Client: The target is a DUF2777 domain-containing protein from Geobacillus: MKKLDIEERLQCIAEQPRAYVQGTVEFVNDEWIFFDEEAEEASLVEEMAEQGIELFRYGHWLSGQWQETGMIATDLGIFPLTNGDRIRFRKRLTYAYRQWLASLPDPSFFQFVQWLNSLGFSLYDCLYCYNGLLFAKSTGVNFIIYDNTEQIGSVHHYYERGQASSDRFEITLNNGERAICTQIG

The starting minibinder is: MRRDDSGGERGRIYRMLMKIFEFQLKLLLKRSKEANNTPEEIAKKYKKMVSSFSELYNRKLGN

Predicted complex (target, then binder):
């Protein structure tokens, strides 16, 4: 049975909130500097753009790729950056978290995401992930901590990867409430 | 002396500019260490950085 890759999976779920870091750019001292408006932090556009960049033009976001200094290749053509331009980057996911998501069979992944979103959390809200599957354990408990700026939740993932595969998810919110996702498999 | 700078649009722009300057200085020092630059080379790069930053500062805040 063939799993969808992450890009295919992302096309099959609702648009995730808080998926981007957004800010403006300035060219100064021969560098394109990105300023994250929310965090009030500066960084190099080139470093932020490794996995792509979106440029705000014509009232909407154009997806593109950083080429040479200051040039963004999009489906509509190559656009030079200009001082004050608005850009955004999709947030990076940690290695353990990406591997944990990849370890889920498609039915478990899609049900988990729908359940997570119903609780007000995004896939991009992960603060921490323990993934026991990285240590070749065929059964166990993983935990993933989410923060959506209003609540913190700790997801406990009970899994089995033997003759049959099964996944069960629980969350404990920072107010003490608990919720359970229906067991898959 | 600036009063109430943090609350206005000029205050917000000023904080952005200072963060950009801090980042550029950290980057200059990191790259200079990696390249094993002499003090004279560092001073030259610093003057260039300040000149460019001053242009940005004047464009955003003016006189």
């Amino acid at each position: 049975m063939k799993k969808l890759d992450i890009e295919e999976r992302l096309q099959c779920i609702a648009e995730q909130p808080r998926a981007y870091v957004q800010g403006t750019v300035e060219f100064v001292n021969d560098e394109w500097i990105f300023f994250d408006e929310e965090a009030e932090e500066a960084s190099l556009v080139e470093e932020m753009a490794e996995q792509g960049i979106e440029l705000f033009r014509y009232g909407h976001w154009l997806s593109g790729q950083w080429q040479e200094t200051g040039m963004i290749a999009t489906d509509l053509g190559i656009f030079p950056l200009t001082n004050g331009d608005r850009i955004r980057f999709r947030k990076r996911l940690t290695y353990a978290y990406r591997q944990w998501l990849a370890s889920l069979p498609d039915p478990s992944f899609f049900q988990f995401v729908q359940w997570l979103n119903s609780l007000g959390f995004s896939l991009y809200d992960c603060l921490y992930c323990y993934n026991g599957l990285l240590f070749a354990k065929s059964t166990g408990v993983n935990f993933i901590i989410y923060d959506n700026t209003e609540q913190i939740g700790s997801v406990h993932h009970y899994y089995e990867r033997g003759q049959a595969s099964s996944d069960r998810f629980e969350i404990t919110l920072n107010n003490g409430e608990r919720a359970i996702c229906t067991q898959i498999g | 002396m600036r009063r109430d700078d943090s609350g206005g649009e000029r205050g917000r722009i000023y904080r952005m500019l200072m963060k950009i300057f801090e980042f550029q200085l950290k980057l200059l020092l990191k790259r200079s260490k990696e390249a094993n630059n002499t003090p004279e080379e560092i001073a030259k790069k610093y003057k260039k950085m300040v000149s460019s930053f001053s242009e940005l500062y004047n464009r955003k805040l003016g006189n």

Consultant: All structures and binding effects here are computed, and however plausible, none is a measurement.

Client: What do Q24->L and E34->K do in the binder's first helix? Q24 lies against target V28 and hydrogen-bonds to its backbone, while E34 has no lasting contact.

Consultant: They are expected to enhance affinity greatly, and this variant becomes the incumbent. L24 gives up the hydrogen bond but packs against target V28 and I33, and binder L27 now also reaches target E31. Leucine probably suits that hydrophobic patch better than glutamine, though K34, still without a partner, may contribute.

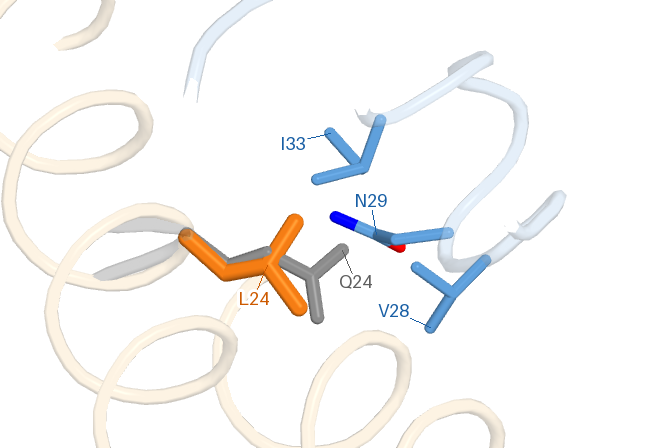
Q24->L beside target V28, N29 and I33, with the old side chain gray, the new one orange and target residues blue. Throughout, dashed lines are the polar contacts of just the one model drawn; the text counts only contacts that most of the models share.

Client: And K26->R in the first helix with K47->E in the second? Neither lysine holds on to the target.

Consultant: The ranking is essentially unchanged, so the incumbent stays. The replacements make no steady contact either, which may be why even a charge reversal is tolerated.

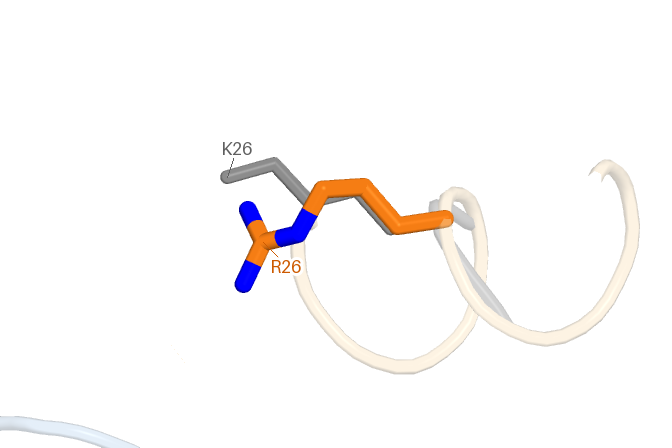
K26->R, with no target residue near enough to draw.

Client: What about R31->Q and K48->R? Binder R31 forms a salt bridge with target E31, while K48 pairs with target D30 and hydrogen-bonds to N29.

Consultant: This variant ranks worse. Q31 only grazes target E31, and R48 only grazes N29. Losing both salt bridges is the likely cost. Arginine keeps lysine's charge, but here it does not reproduce the pairing.

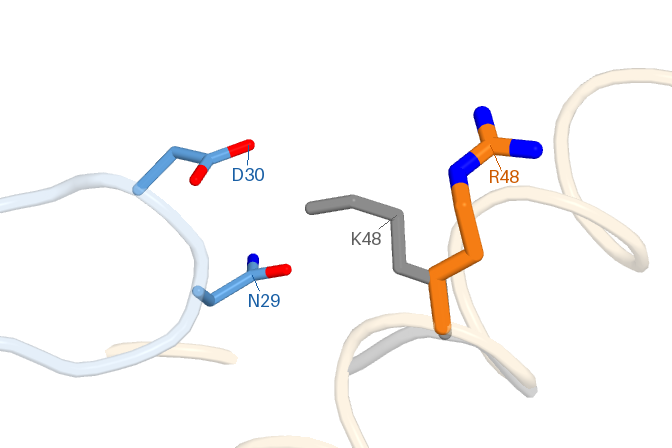
K48->R near target N29 and D30.

Client: Suppose we take L27->F and K60->Q. L27 rests on target E31 and L44, and K60, in the second helix, bridges to target E26.

Consultant: That is expected to reduce affinity. F27 keeps the same partners, while Q60 makes a hydrogen bond to E26 in place of the salt bridge. The missing charge may be responsible, or the ring may fit less well.

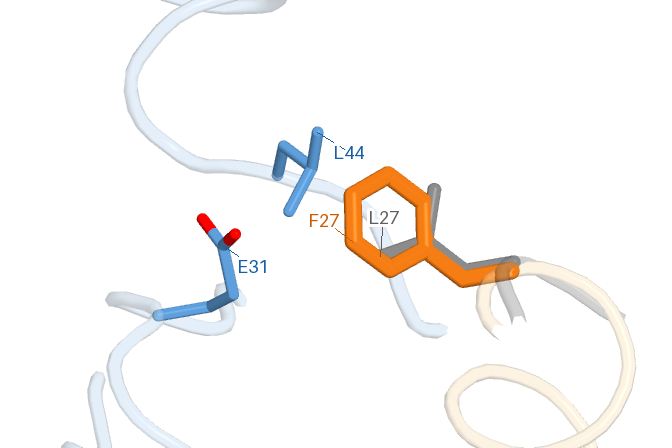
L27->F against target E31 and L44.

Client: How do F23->L and L56->F fare? F23, in the first helix, covers target I33, A42, S43 and L44. L56, in the second, sits on target E26 and V28.

Consultant: They rank far worse. L23 no longer reaches target L44, although F56 keeps its partners. Binder L24 exchanges target I33 for N29, and binder R59 loses its salt bridge to E26. Leucine may be too small to replace the ring at 23, while extra bulk at 56 may disturb its neighbors.

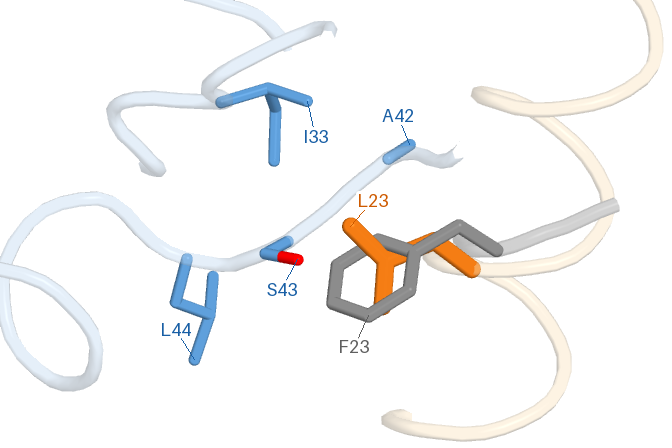
F23->L among target I33, A42, S43 and L44.

Client: Now R15->S, L27->V and Y46->F. R15, in the first helix, pairs with target E40, L27 meets target E31 and L44, and Y46 has no steady contact.

Consultant: The variant ranks worse than the incumbent. S15 hardly meets E40, V27 loses its packing, and F46 gains no partner. Serine lacks the charge, and valine probably lacks the reach.

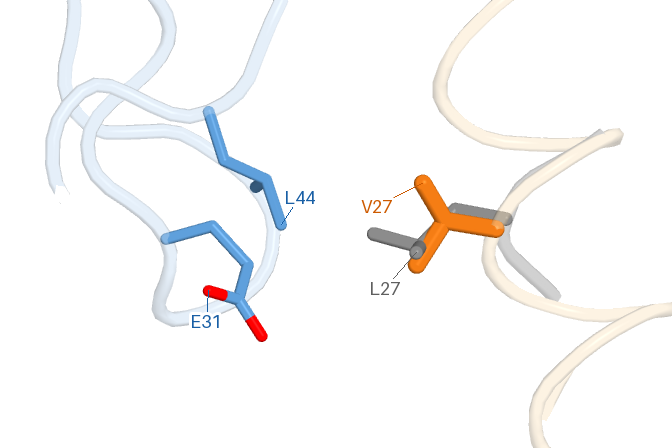
L27->V near target E31 and L44.

Client: What happens with M16->L and S52->H? M16, in the first helix, leans on target F35. S52, in the second, nestles against target N29 and hydrogen-bonds to its backbone.

Consultant: A large reduction in affinity is expected. The binder cannot be placed reliably, so there are no new contacts to read. Histidine may crowd a space that suits serine, but the change at 16 could also matter.

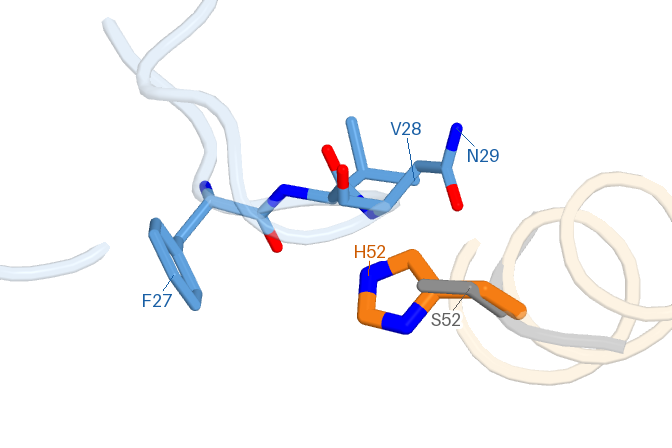
S52->H laid onto the earlier design's pose, by target F27, V28 and N29.

Client: Consider F23->Y, L27->M and L56->R. F23 spans target I33 and A42 through L44, L27 touches target E31 and L44, and L56 touches target E26 and V28.

Consultant: Together they rank far worse, with no trustworthy binding arrangement. A hydroxyl at 23 and a charge at 56 would both bring polarity to hydrophobic contacts, but no single change can be blamed.

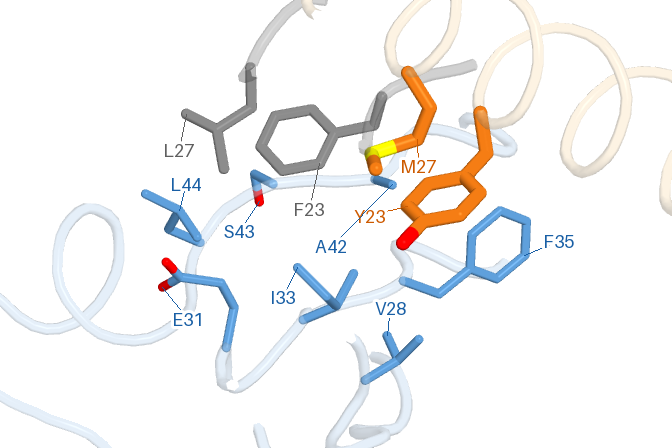
F23->Y and L27->M laid onto the earlier design's pose, with target V28, E31, I33, F35, A42, S43 and L44.

Client: And R15->L, K19->R and L24->P, all in the first helix? R15 bridges to target E40, K19 lies along target F35, and L24 covers target V28 and I33.

Consultant: These are expected to reduce affinity sharply, and the binder's position is uncertain. Proline is a natural suspect, since it lacks the backbone NH that a helix needs. Leucine at 15 also removes a charge.

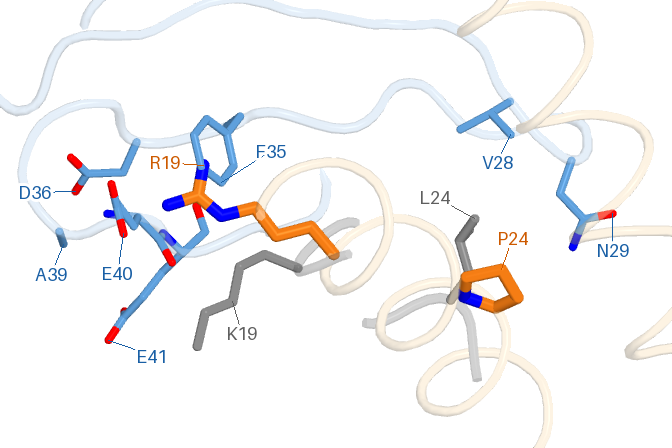
K19->R and L24->P laid onto the earlier design's pose, with target V28, N29, F35, D36, A39, E40 and E41.

Client: What of F23->I, M49->E and S52->H? F23 sits on the patch around target I33 and L44, while M49 and S52 both touch target N29 from the second helix.

Consultant: This variant ranks far worse and yields no dependable pose. Isoleucine may cover too little of the patch, glutamate brings negative charge toward an acidic loop, and histidine may again be too bulky.

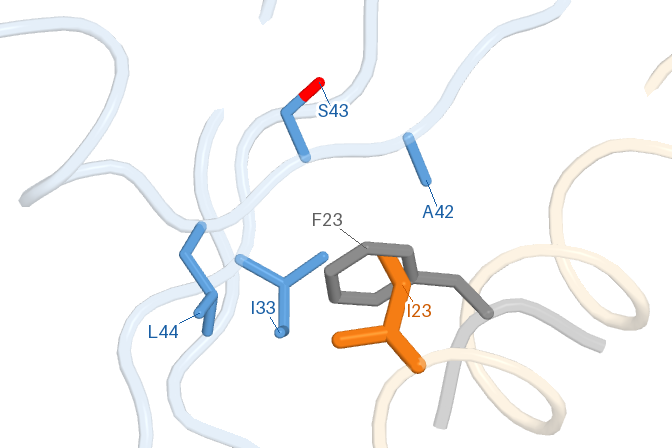
F23->I with target I33, A42, S43 and L44.

Client: How about L24->P with R31->Y? L24 packs against target V28 and I33, and binder R31 pairs with target E31.

Consultant: Affinity is expected to fall steeply, and the modelled placement is unreliable. Both variants with P24 behave this way, consistent with a disrupted helix, though tyrosine also cannot supply the salt bridge.

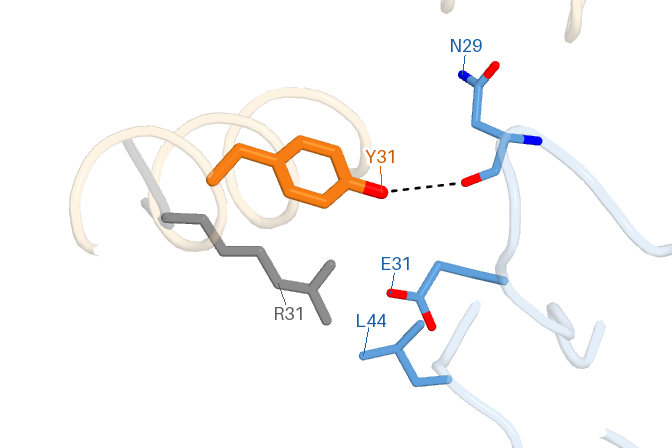
R31->Y near target N29, E31 and L44.

Client: Take N37->L, K47->E and F53->M. Binder N37, in the connecting loop, and K47 have no steady contact. F53, in the second helix, just brushes target V28.

Consultant: This combination ranks better and becomes the incumbent. L37 and E47 find no partners, and M53 still only brushes V28, although binder L24 adds packing against target N29. The contacts do not really explain the gain. K47->E appeared earlier in a neutral pair, which hints at the other changes without settling it.

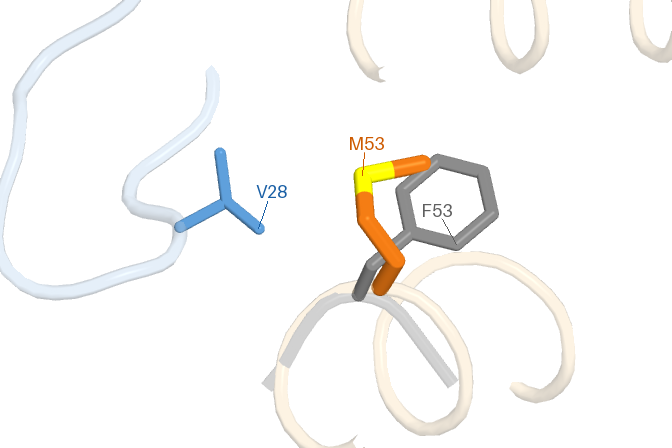
F53->M beside target V28.

Client: From there, what do I20->L and K48->E do? I20, in the first helix, rests on target I33, and K48 bridges to target D30.

Consultant: They rank far worse. L20 packs against target F35 instead of I33, and E48 makes only a glancing contact with target N29. An acid facing D30 is probably repelled, and leucine's different branching may add to the cost.

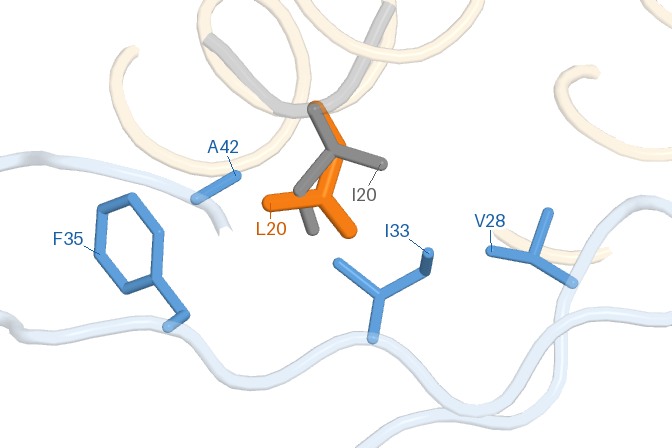
I20->L among target V28, I33, F35 and A42.

Client: And R31->K with S52->F? Binder R31 pairs with target E31. S52 now touches target V28 as well as N29, keeping its backbone hydrogen bond.

Consultant: The pair is expected to reduce affinity greatly. K31 keeps the salt bridge, but the binder shifts, and F52 lies on target E26, V28 and F35 without the hydrogen bond. Binder R12 takes over target E40 from R15, M16 moves toward E40, and I20 replaces M16 and K19 on target F35. The ring seems too large for serine's place.

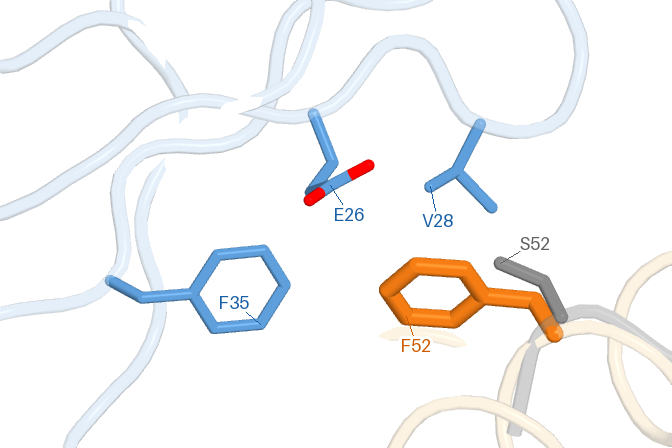
S52->F with target E26, V28 and F35, the old binder laid onto the new pose.

Client: What about M16->I and S52->Q? M16 lies on target F35, and S52 fits against target V28 and N29.

Consultant: The variant ranks far worse. I16 touches target F35 and E37, and binder I20 also reaches F35. Q52 keeps the hydrogen bond to the N29 backbone but loses the packing. Small size may therefore matter at 52, although position 16 changes too.

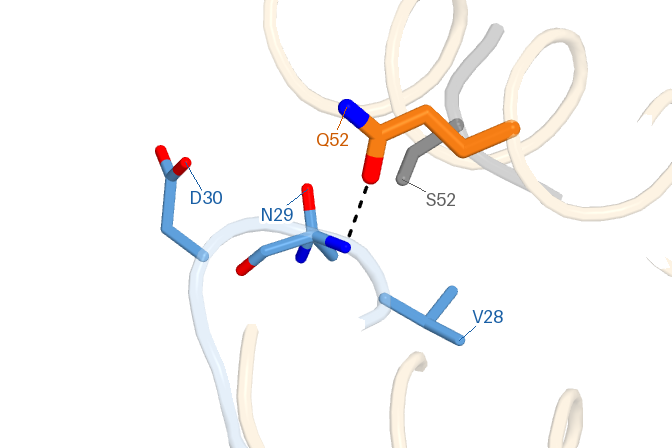
S52->Q by target V28, N29 and D30.

Client: Suppose the first helix gets I13->S, R15->S and M16->R. I13 has no lasting contact, R15 pairs with target E40, and M16 touches target F35.

Consultant: Expected affinity drops substantially. R16 stays on F35 and gains a salt bridge to target E37, but neither serine engages the target, and binder S52 loses its hydrogen bond to N29. The new bridge apparently cannot offset those losses, and replacing I13 might also loosen the binder's own packing.

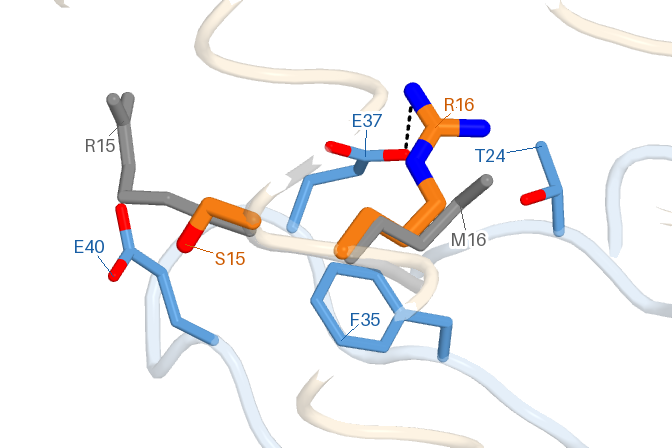
M16->R and R15->S with target T24, F35, E37 and E40.

Client: How do R15->M, L56->F and K60->Y compare? R15 bridges to target E40, L56 covers target E26 and V28, and K60 both packs and pairs with E26.

Consultant: They rank far worse than the incumbent. M15 has no steady partner, Y60 scarcely reaches E26, and F56 keeps its contacts. Binder S52 again loses its hydrogen bond. Removing two positive charges from an interface with an acidic target is a likely cause, and bulk at 56 may contribute.

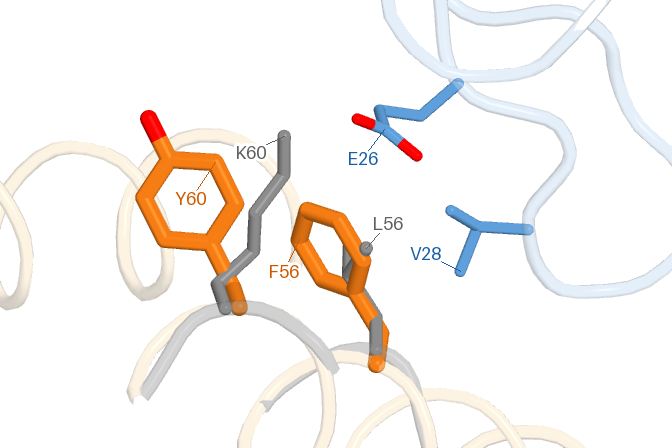
L56->F and K60->Y against target E26 and V28.

Client: Which design is best overall?

Consultant: The one carrying Q24->L, E34->K, N37->L, K47->E and F53->M. It ranks far better than the start and has a confidently predicted interface: MRRDDSGGERGRIYRMLMKIFEFLLKLLLKRSKKANLTPEEIAKKYEKMVSSMSELYNRKLGN

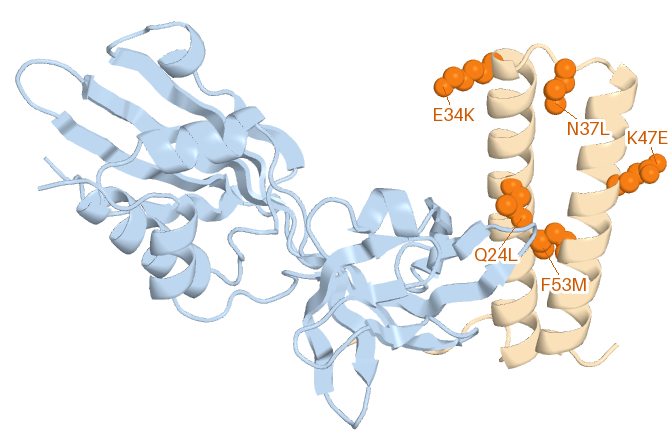
The final complex, with the target pale blue, the binder pale orange and side chains that differ from the start as orange spheres.

Client: So what does this target want from a binder?

Consultant: The predictions favor a hydrophobic center ringed by positive charge, though changes came in groups and individual roles are inferred. Binder F23, L24, I20 and L27 cover target V28, I33, A42 and L44, with M16 and K19 on F35 and L56 on E26 and V28. Binder M49 and the small, hydrogen-bonding S52 meet target N29. Around the edge, binder R12 pairs with target E37, R15 with E40, R31 with E31, K48 with D30, and R59 and K60 with E26.

They disfavor proline at 24, anything bulkier than serine at 52, replacing F23, and neutralizing or reversing those edge charges. Even conservative swaps at the interface deserve caution.